Designing a nanobody against an OmpA family protein

An exposed strand edge needs hydrogen-bond partners in precise register, while the nonpolar side chains of a neighbouring helix need shelter from water. A binder faces both demands at this site on an OmpA family protein from Aquisalimonas sp. 2447. All structures and binding effects here are computed rather than measured, and they may be mistaken.

Target sequence: MPPHEPLLGKLARALEAVEGRIVVAGHTDSQAIRTTRFPSNWHLSLERANSVARQLDERASLSGRLLPEGRGATEPVAGNDTAEGRARNRRVTIEIRTQ

Starting nanobody: EVQLVESGGGLVQPGGSLRLSCAASGRTISTYVLAWFRQAPGQEREFVAGITPDGAIILYADSVRGRFTNSRDNSKNTLYLQMNSLRAEDTAVYYCAAGRGFPNLGRVPESDFDYWGQGTLVTVSS

A model of the two together, with the target as the first chain:
Amino acid sequence: MPPHEPLLGKLARALEAVEGRIVVAGHTDSQAIRTTRFPSNWHLSLERANSVARQLDERASLSGRLLPEGRGATEPVAGNDTAEGRARNRRVTIEIRTQ
Amino acid sequence: EVQLVESGGGLVQPGGSLRLSCAASGRTISTYVLAWFRQAPGQEREFVAGITPDGAIILYADSVRGRFTNSRDNSKNTLYLQMNSLRAEDTAVYYCAAGRGFPNLGRVPESDFDYWGQGTLVTVSS
Repeated sequence: MPPHEPLLGKLARALEAVEGRIVVAGHTDSQAIRTTRFPSNWHLSLERANSVARQLDERASLSGRLLPEGRGATEPVAGNDTAEGRARNRRVTIEIRTQ
Repeated sequence: EVQLVESGGGLVQPGGSLRLSCAASGRTISTYVLAWFRQAPGQEREFVAGITPDGAIILYADSVRGRFTNSRDNSKNTLYLQMNSLRAEDTAVYYCAAGRGFPNLGRVPESDFDYWGQGTLVTVSS
């Protein structure tokens, strides 16, 4: 099971220490997706963001500061023409936004 | 034992871009959180960005959000920082670090990171 469990607790506590809003942005690779649950890459990316936000909220007092967003495939960090690049694009970014 | 070596620093004009690399040697870094920190003259070292071992979660400080992209390639044992829209306040020595967790972002205790590079200087000046 995911090696992130202790890390998510540490991340959540680190985020408690800063002011402002916390954008939790989900990202996909460029492969088109259309399922009943996820009609588009945007929907999948938002659910990815929501999942991480829920896990953070369970581990620290961050209620009201977490802003989940879906970004679809619009911000790649690697090429989408290889499986390795697509795996790197399937990610969540956490961006601190002070007021 | 892990040894981290940064490269890619240099002189660049405001609005410009640089790409930093951090190569690890000794043993694989695939199980570590990897992070970038920076230290400007006369200031405390500050967190810039961090990334989980599998690359699935990436954290950015407010000062760099939207401008910097942190990524890792575990097959090459390398961490990257793509820096766009650079500003004078980004001038600093940039350090790569490897450790077991994320730092406290309000206060940055270096004890969460076991290995540090020597740093690479980035100067943003007209």

In the starting model, nanobody Ala56, Ile58 and Tyr60 pair their backbone with target Val92, Ile94 and Ile96. This stretch runs from CDR2, the second binding loop, into the framework. Side chains from all three loops meet the target helix. Each mutant is built from the incumbent, the best nanobody so far, and compared with it.

Q: What happens with leucine 59 to glutamine in CDR2 and asparagine 104 to aspartate in CDR3?

A: The mutant ranks far lower and is dropped. Binder Leu59 rests against target Ile94 and Ile96, while Asn104 only grazes target Ala17. No reliable pose emerges, but a polar amide plausibly suits those isoleucines poorly.

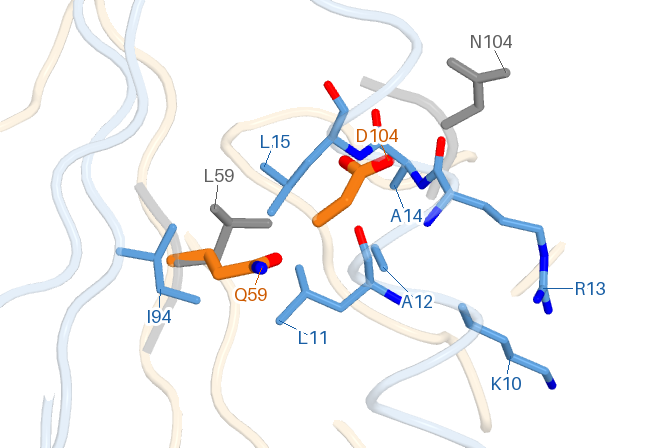
Leucine 59 to glutamine and asparagine 104 to aspartate are overlaid on the earlier pose near target Leu11, Ala14 and Ile94, with old side chains gray, new ones orange and target residues blue. Each close-up shows one of several predicted models, with close polar atoms joined by dashes; a bond that most other predictions lack is treated as absent in the text.

Q: How does valine 33 to isoleucine in CDR1 fare with phenylalanine 102 to arginine in CDR3?

A: The calculation strongly disfavors the pair, so the incumbent stays. Binder Val33 and Phe102 cover target Leu7 and Leu11, respectively. The mutant cannot be placed with confidence, perhaps because a charge replaces a ring on a nonpolar surface.

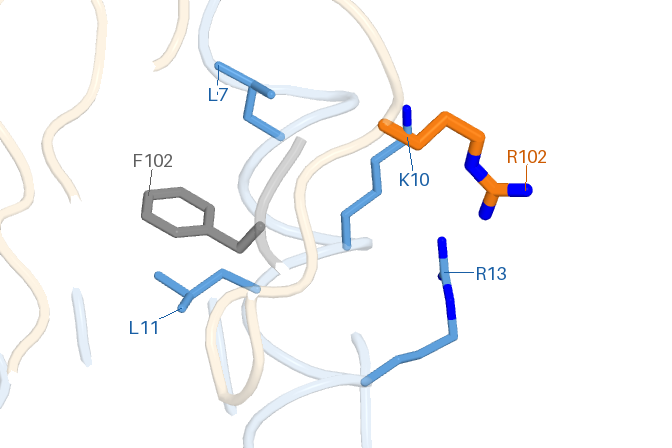
Phenylalanine 102 to arginine is overlaid on the earlier pose near target Leu7, Lys10 and Leu11.

Q: What about isoleucine 57 to arginine in CDR2 with phenylalanine 102 to methionine?

A: This is expected to reduce affinity greatly, and neither edit is kept. Binder Ile57 lies against target Ile94, an unpromising neighbour for a charge. Methionine stays nonpolar but lacks the ring that covers target Leu11. Either edit could be responsible, and the new contacts are uncertain.

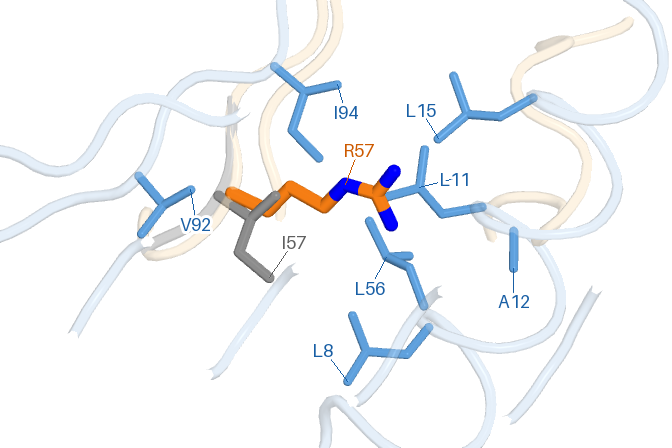
Isoleucine 57 to arginine is overlaid on the earlier pose near target Leu8, Leu11 and Ile94.

Q: What follows from asparagine 104 to glutamate and leucine 105 to asparagine, both in CDR3?

A: The mutant is inferior by the score and is set aside. Binder Leu105 covers target Ala14 and Val18. No dependable pose results, but the polar asparagine probably serves this greasy end of the helix less well.

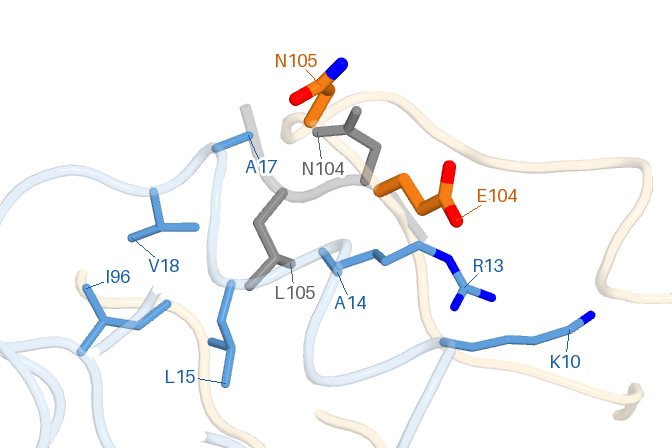
Leucine 105 to asparagine and asparagine 104 to glutamate appear with target Ala14, Ala17 and Val18.

Q: How does isoleucine 58 to asparagine in CDR2 do with phenylalanine 102 to isoleucine?

A: It ranks far below the incumbent. Besides making backbone bonds, binder Ile58 leans on target Arg91 and Thr93. Asparagine favors strands less than isoleucine does, so the pairing may loosen. The ring over target Leu11 also goes, and the uncertain model cannot separate these effects.

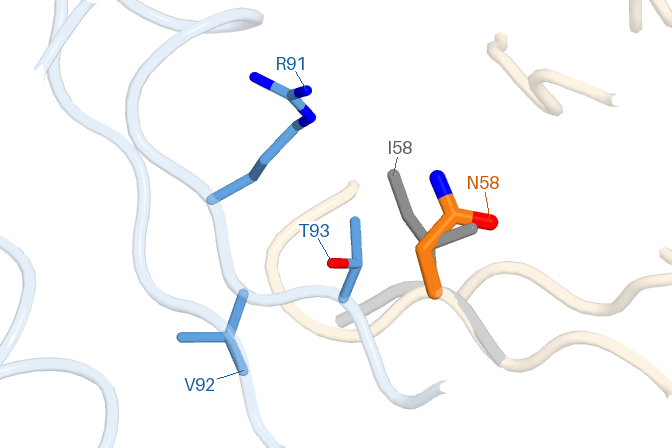
Isoleucine 58 to asparagine is overlaid on the earlier pose beside target Arg91, Val92 and Thr93.

Q: What comes of alanine 56 to aspartate in CDR2 and glycine 101 to alanine in CDR3?

A: The ranking is about level, and the incumbent stays. Binder Asp56 keeps the backbone bond to target Val92 and adds packing and a hydrogen bond with target His4. Binder Ala101 settles against target Lys10, which glycine only brushes. These extra contacts bring no evident gain.

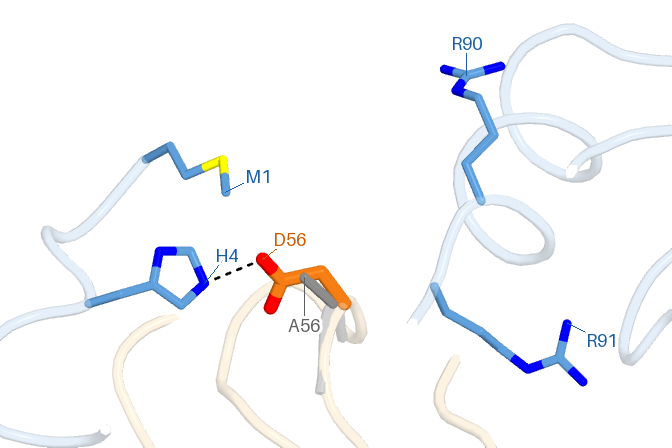
Alanine 56 to aspartate appears with target His4, Arg90 and Arg91.

Q: And alanine 56 to asparagine with isoleucine 58 to proline?

A: The pair is heavily disfavored by the calculation and discarded. Both positions bond to the target strand through their backbone. Proline has no amide hydrogen to donate, so it probably breaks the pairing with target Val92 and Ile94, although no trustworthy pose confirms this.

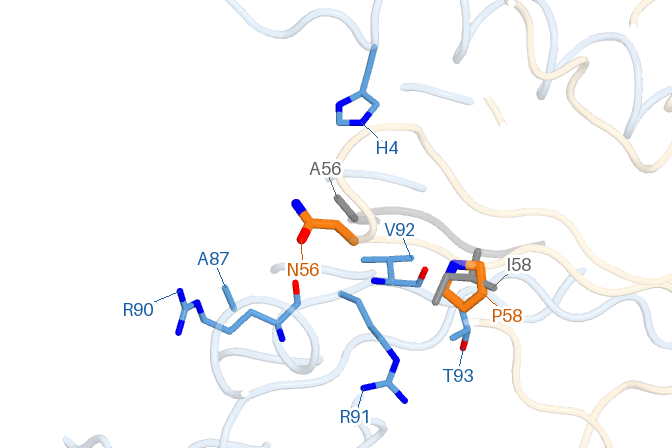
Isoleucine 58 to proline and alanine 56 to asparagine are overlaid on the earlier pose near target Arg91, Val92 and Thr93.

Q: What is the effect of isoleucine 58 to arginine with arginine 100 to proline in CDR3?

A: The mutant is far inferior by the score and is not kept. Its placement is unresolved, but binder Arg58 would bring a like charge beside target Arg91. Binder Arg100 only skims target Leu7 and Lys10, though proline there could distort the loop.

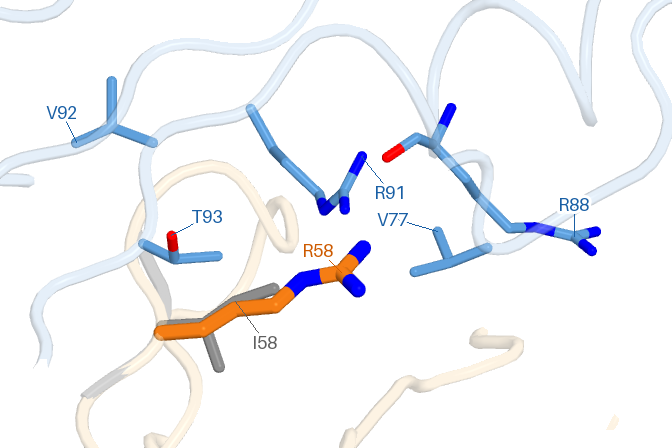
Isoleucine 58 to arginine is overlaid on the earlier pose near target Arg88, Arg91 and Thr93.

Q: What happens with proline 103 to glutamate and asparagine 104 to aspartate, both in CDR3?

A: This mutant ranks far higher and becomes the incumbent. Binder Pro103 grazes target Ala14, whereas Glu103 has no stable partner, and position 104 still just brushes target Ala17. Binder Thr52 gains contact with target Leu7, while binder Asp73 and Leu105 lose target Arg88 and Val18, respectively. These contacts do not explain the gain. The acids may complement Lys10 and Arg13 on the target helix, or removing proline may relax the loop.

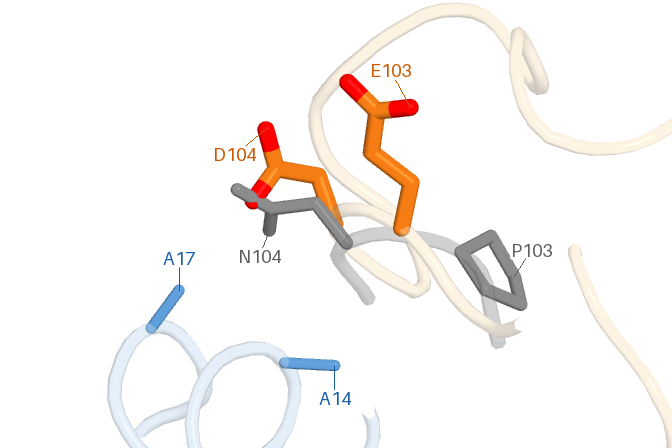
Proline 103 to glutamate and asparagine 104 to aspartate appear with target Ala14 and Ala17.

Q: How does isoleucine 58 to asparagine fare with glycine 101 to leucine?

A: The edits are expected to reduce affinity sharply and are dropped. Asparagine again replaces the branched side chain beside target Arg91 and Thr93. Leucine may crowd target Leu7 and Lys10 where the smaller alanine is tolerated, but the modelled arrangement is unreliable.

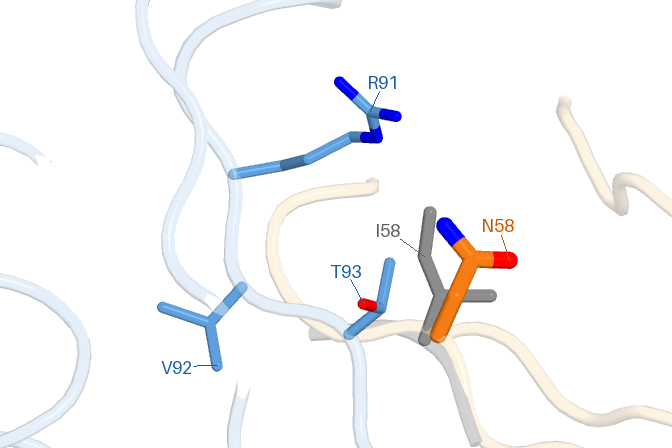
Isoleucine 58 to asparagine is superimposed on the earlier pose by target Arg91, Val92 and Thr93.

Q: What about arginine 100 to glycine and arginine 107 to threonine, both in CDR3?

A: The calculation strongly disfavors them, and the incumbent stands. Position 100 still skims target Leu7 and Lys10, while Thr107 loses the contact that Arg107 makes with target Ala17. So small a change hardly explains the drop, and the arginines may also support the loop's shape.

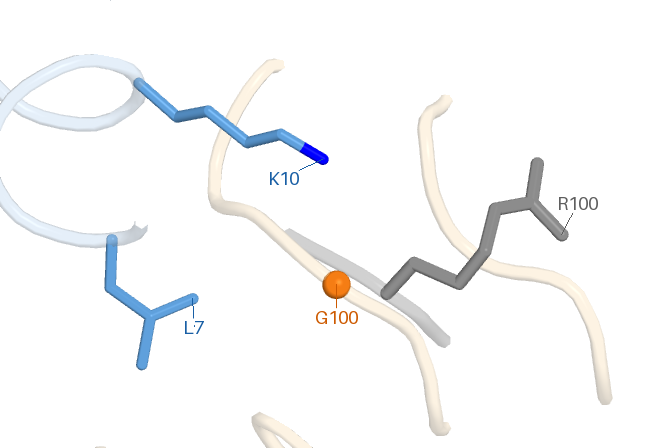
Arginine 100 to glycine appears with target Leu7 and Lys10.

Q: What follows from glycine 101 to valine and leucine 105 to phenylalanine?

A: The mutant ranks much lower and is set aside. Binder Gly101 sits near target Leu7 and Lys10, and binder Leu105 rests on target Ala14. Both replacements add bulk against the helix, so crowding is a reasonable guess in the absence of a credible pose.

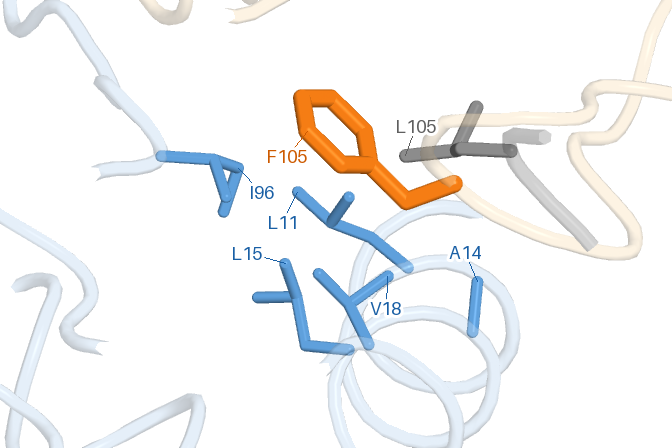
Leucine 105 to phenylalanine appears with target Ala14, Leu15 and Val18.

Q: How does aspartate 54 to glutamine in CDR2 do with arginine 107 to isoleucine?

A: By the score it is far inferior, so neither edit stays. Binder Asp54 touches and hydrogen-bonds to target His4, and binder Arg107 meets target Ala17. The new geometry is uncertain, but the longer, neutral glutamine may fit the histidine less well.

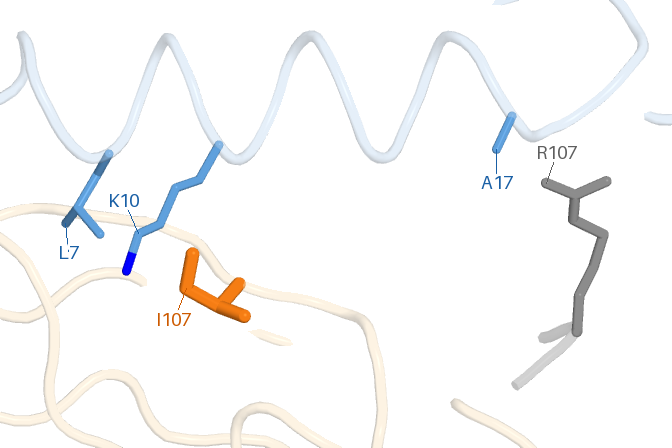
Arginine 107 to isoleucine is overlaid on the earlier pose with target Leu7, Lys10 and Ala17.

Q: What comes of alanine 56 to phenylalanine, with phenylalanine 113 to tyrosine in CDR3?

A: The pair is expected to enhance affinity, and both edits are carried forward. Binder Phe56 keeps the backbone bond to target Val92 and now nestles among target His4, Arg48, Arg90, Arg91 and Val92. Binder Thr52 reaches target His4, and binder Asp54 adds contact with target Pro3 and a bond to the His4 backbone. Position 113 has no lasting target contact before or after, so the ring lying against histidine and arginines is the likelier cause, though it is not tested alone.

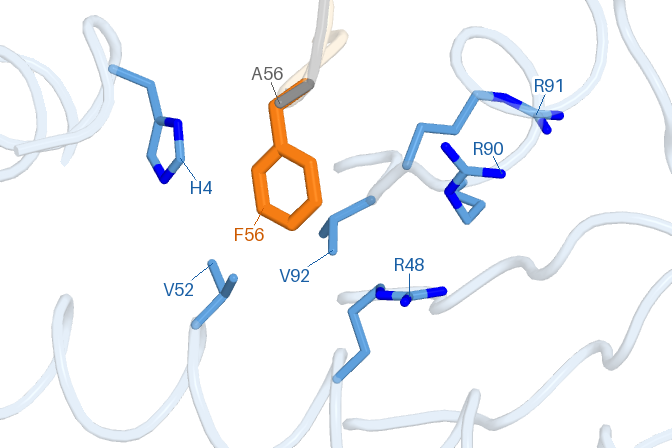
Alanine 56 to phenylalanine appears with target His4, Arg48, Arg90 and Val92.

Q: And aspartate 54 to tryptophan with leucine 105 to isoleucine?

A: This ranks far lower and is discarded. Binder Trp54 loses aspartate's hold on target Pro3 and His4. Binder Thr52 and Phe56 also leave that histidine, and Phe56 leaves target Arg90. Binder Ile105 keeps target Val18 but trades Ala14 and Leu15 for Ile96. The spreading losses suggest that aspartate helps organize its neighbours.

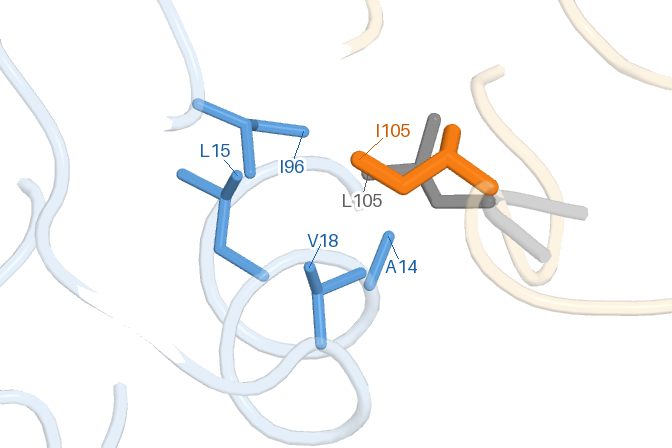
Leucine 105 to isoleucine appears with target Ala14, Leu15, Val18 and Ile96.

Q: What is the effect of valine 33 to isoleucine and leucine 59 to isoleucine?

A: The calculation has no clear preference, so the incumbent remains. Binder Ile33 still covers target Leu7, and binder Ile59 keeps target Ile94 while exchanging Ile96 for Leu11. Both positions seem to tolerate a similar nonpolar side chain.

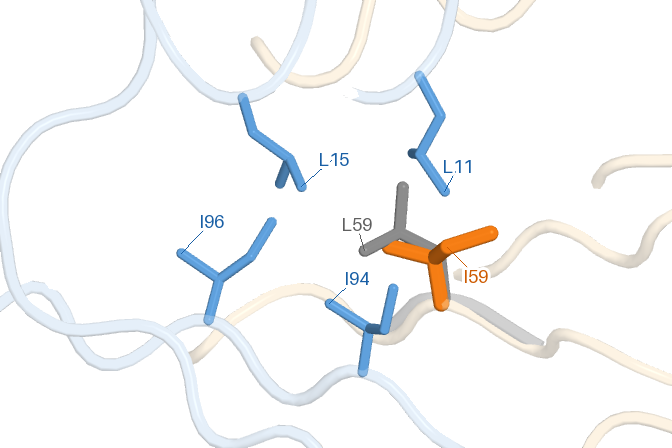
Leucine 59 to isoleucine appears with target Leu11, Ile94 and Ile96.

Q: What happens with proline 53 to leucine and phenylalanine 56 to tyrosine, both in CDR2?

A: They are expected to reduce affinity greatly and are dropped. Binder Leu53 only grazes target Leu7, where proline sits snugly, and binder Tyr56 loses target His4 and Arg48. Binder Thr52 and Asp54 also give up contacts around target Pro3 and His4. Lost proline rigidity or the added hydroxyl could be shifting the loop.

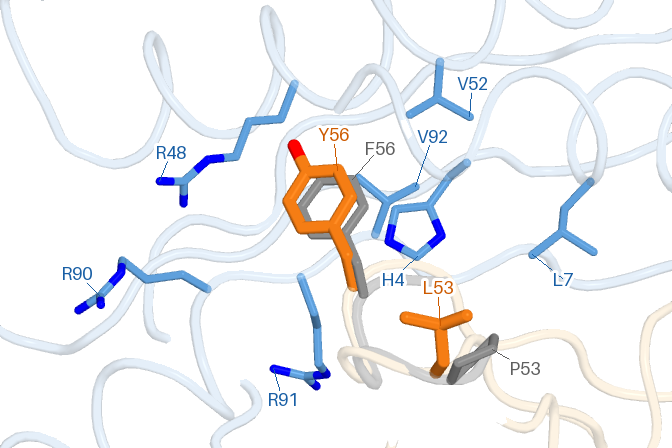
Phenylalanine 56 to tyrosine and proline 53 to leucine appear with target His4, Leu7 and Arg48.

Q: How does threonine 52 to methionine in CDR2 fare with aspartate 112 to lysine in CDR3?

A: The mutant is superior by the score and becomes the incumbent. Where binder Thr52 meets only target His4, Met52 also reaches target Leu7 and Leu11. Binder Ile57 gains target Val52, while binder Val33 loses target Leu7. The flexible, nonpolar methionine plausibly fills space against the helix. Position 112 makes no stable target contact either way, but its charge reversal could contribute.

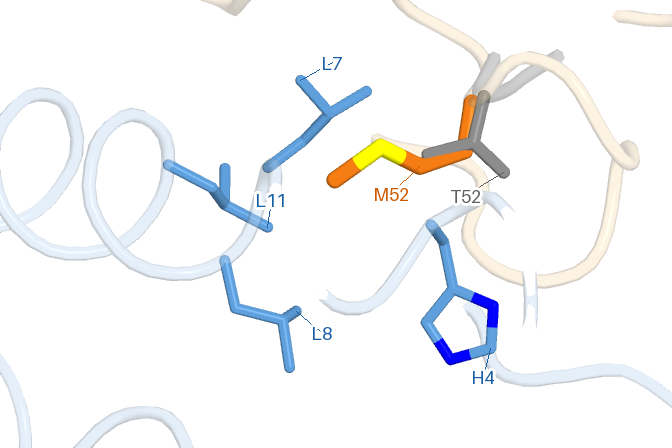
Threonine 52 to methionine appears with target His4, Leu7, Leu8 and Leu11.

This last mutant is the best overall and ranks far higher than the start. It carries Met52, Phe56, Glu103, Asp104, Lys112 and Tyr113. Its interface is predicted with confidence and includes a salt bridge from binder Glu103 to target Lys10.

Final nanobody: EVQLVESGGGLVQPGGSLRLSCAASGRTISTYVLAWFRQAPGQEREFVAGIMPDGFIILYADSVRGRFTNSRDNSKNTLYLQMNSLRAEDTAVYYCAAGRGFEDLGRVPESKYDYWGQGTLVTVSS

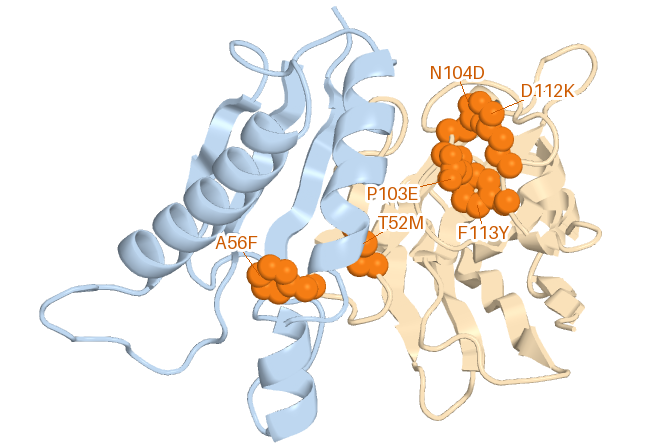
The whole final complex shows the target in pale blue and the binder in pale orange, with side chains that differ from the start as orange spheres.

The predictions favor a binder that extends the target's sheet, with positions 56, 58, 60 and 62 bonding to the backbone of target Val92, Ile94 and Ile96. They favor isoleucine at binder positions 57 and 58, and leucine or isoleucine at 59. Around target His4, the preferred binder residues are a short hydrogen-bonding acid at 54 and phenylalanine at 56. Along the helix, nonpolar cover comes from binder Met52, Pro53, Phe102 and Leu105, with acids at 103 and 104 alongside.

The calculation disfavors mutants that put polar or charged groups at binder positions 57 to 59, 102 or 105, proline in the paired strand, or more bulk than alanine at 101. Mutants replacing binder Pro53, Asp54, Arg100 or Arg107 also rank far lower, as do those with nonpolar substitutes at 102 and 105, so shape appears to matter as well as polarity. Because the edits come in pairs, each single-position preference remains an inference.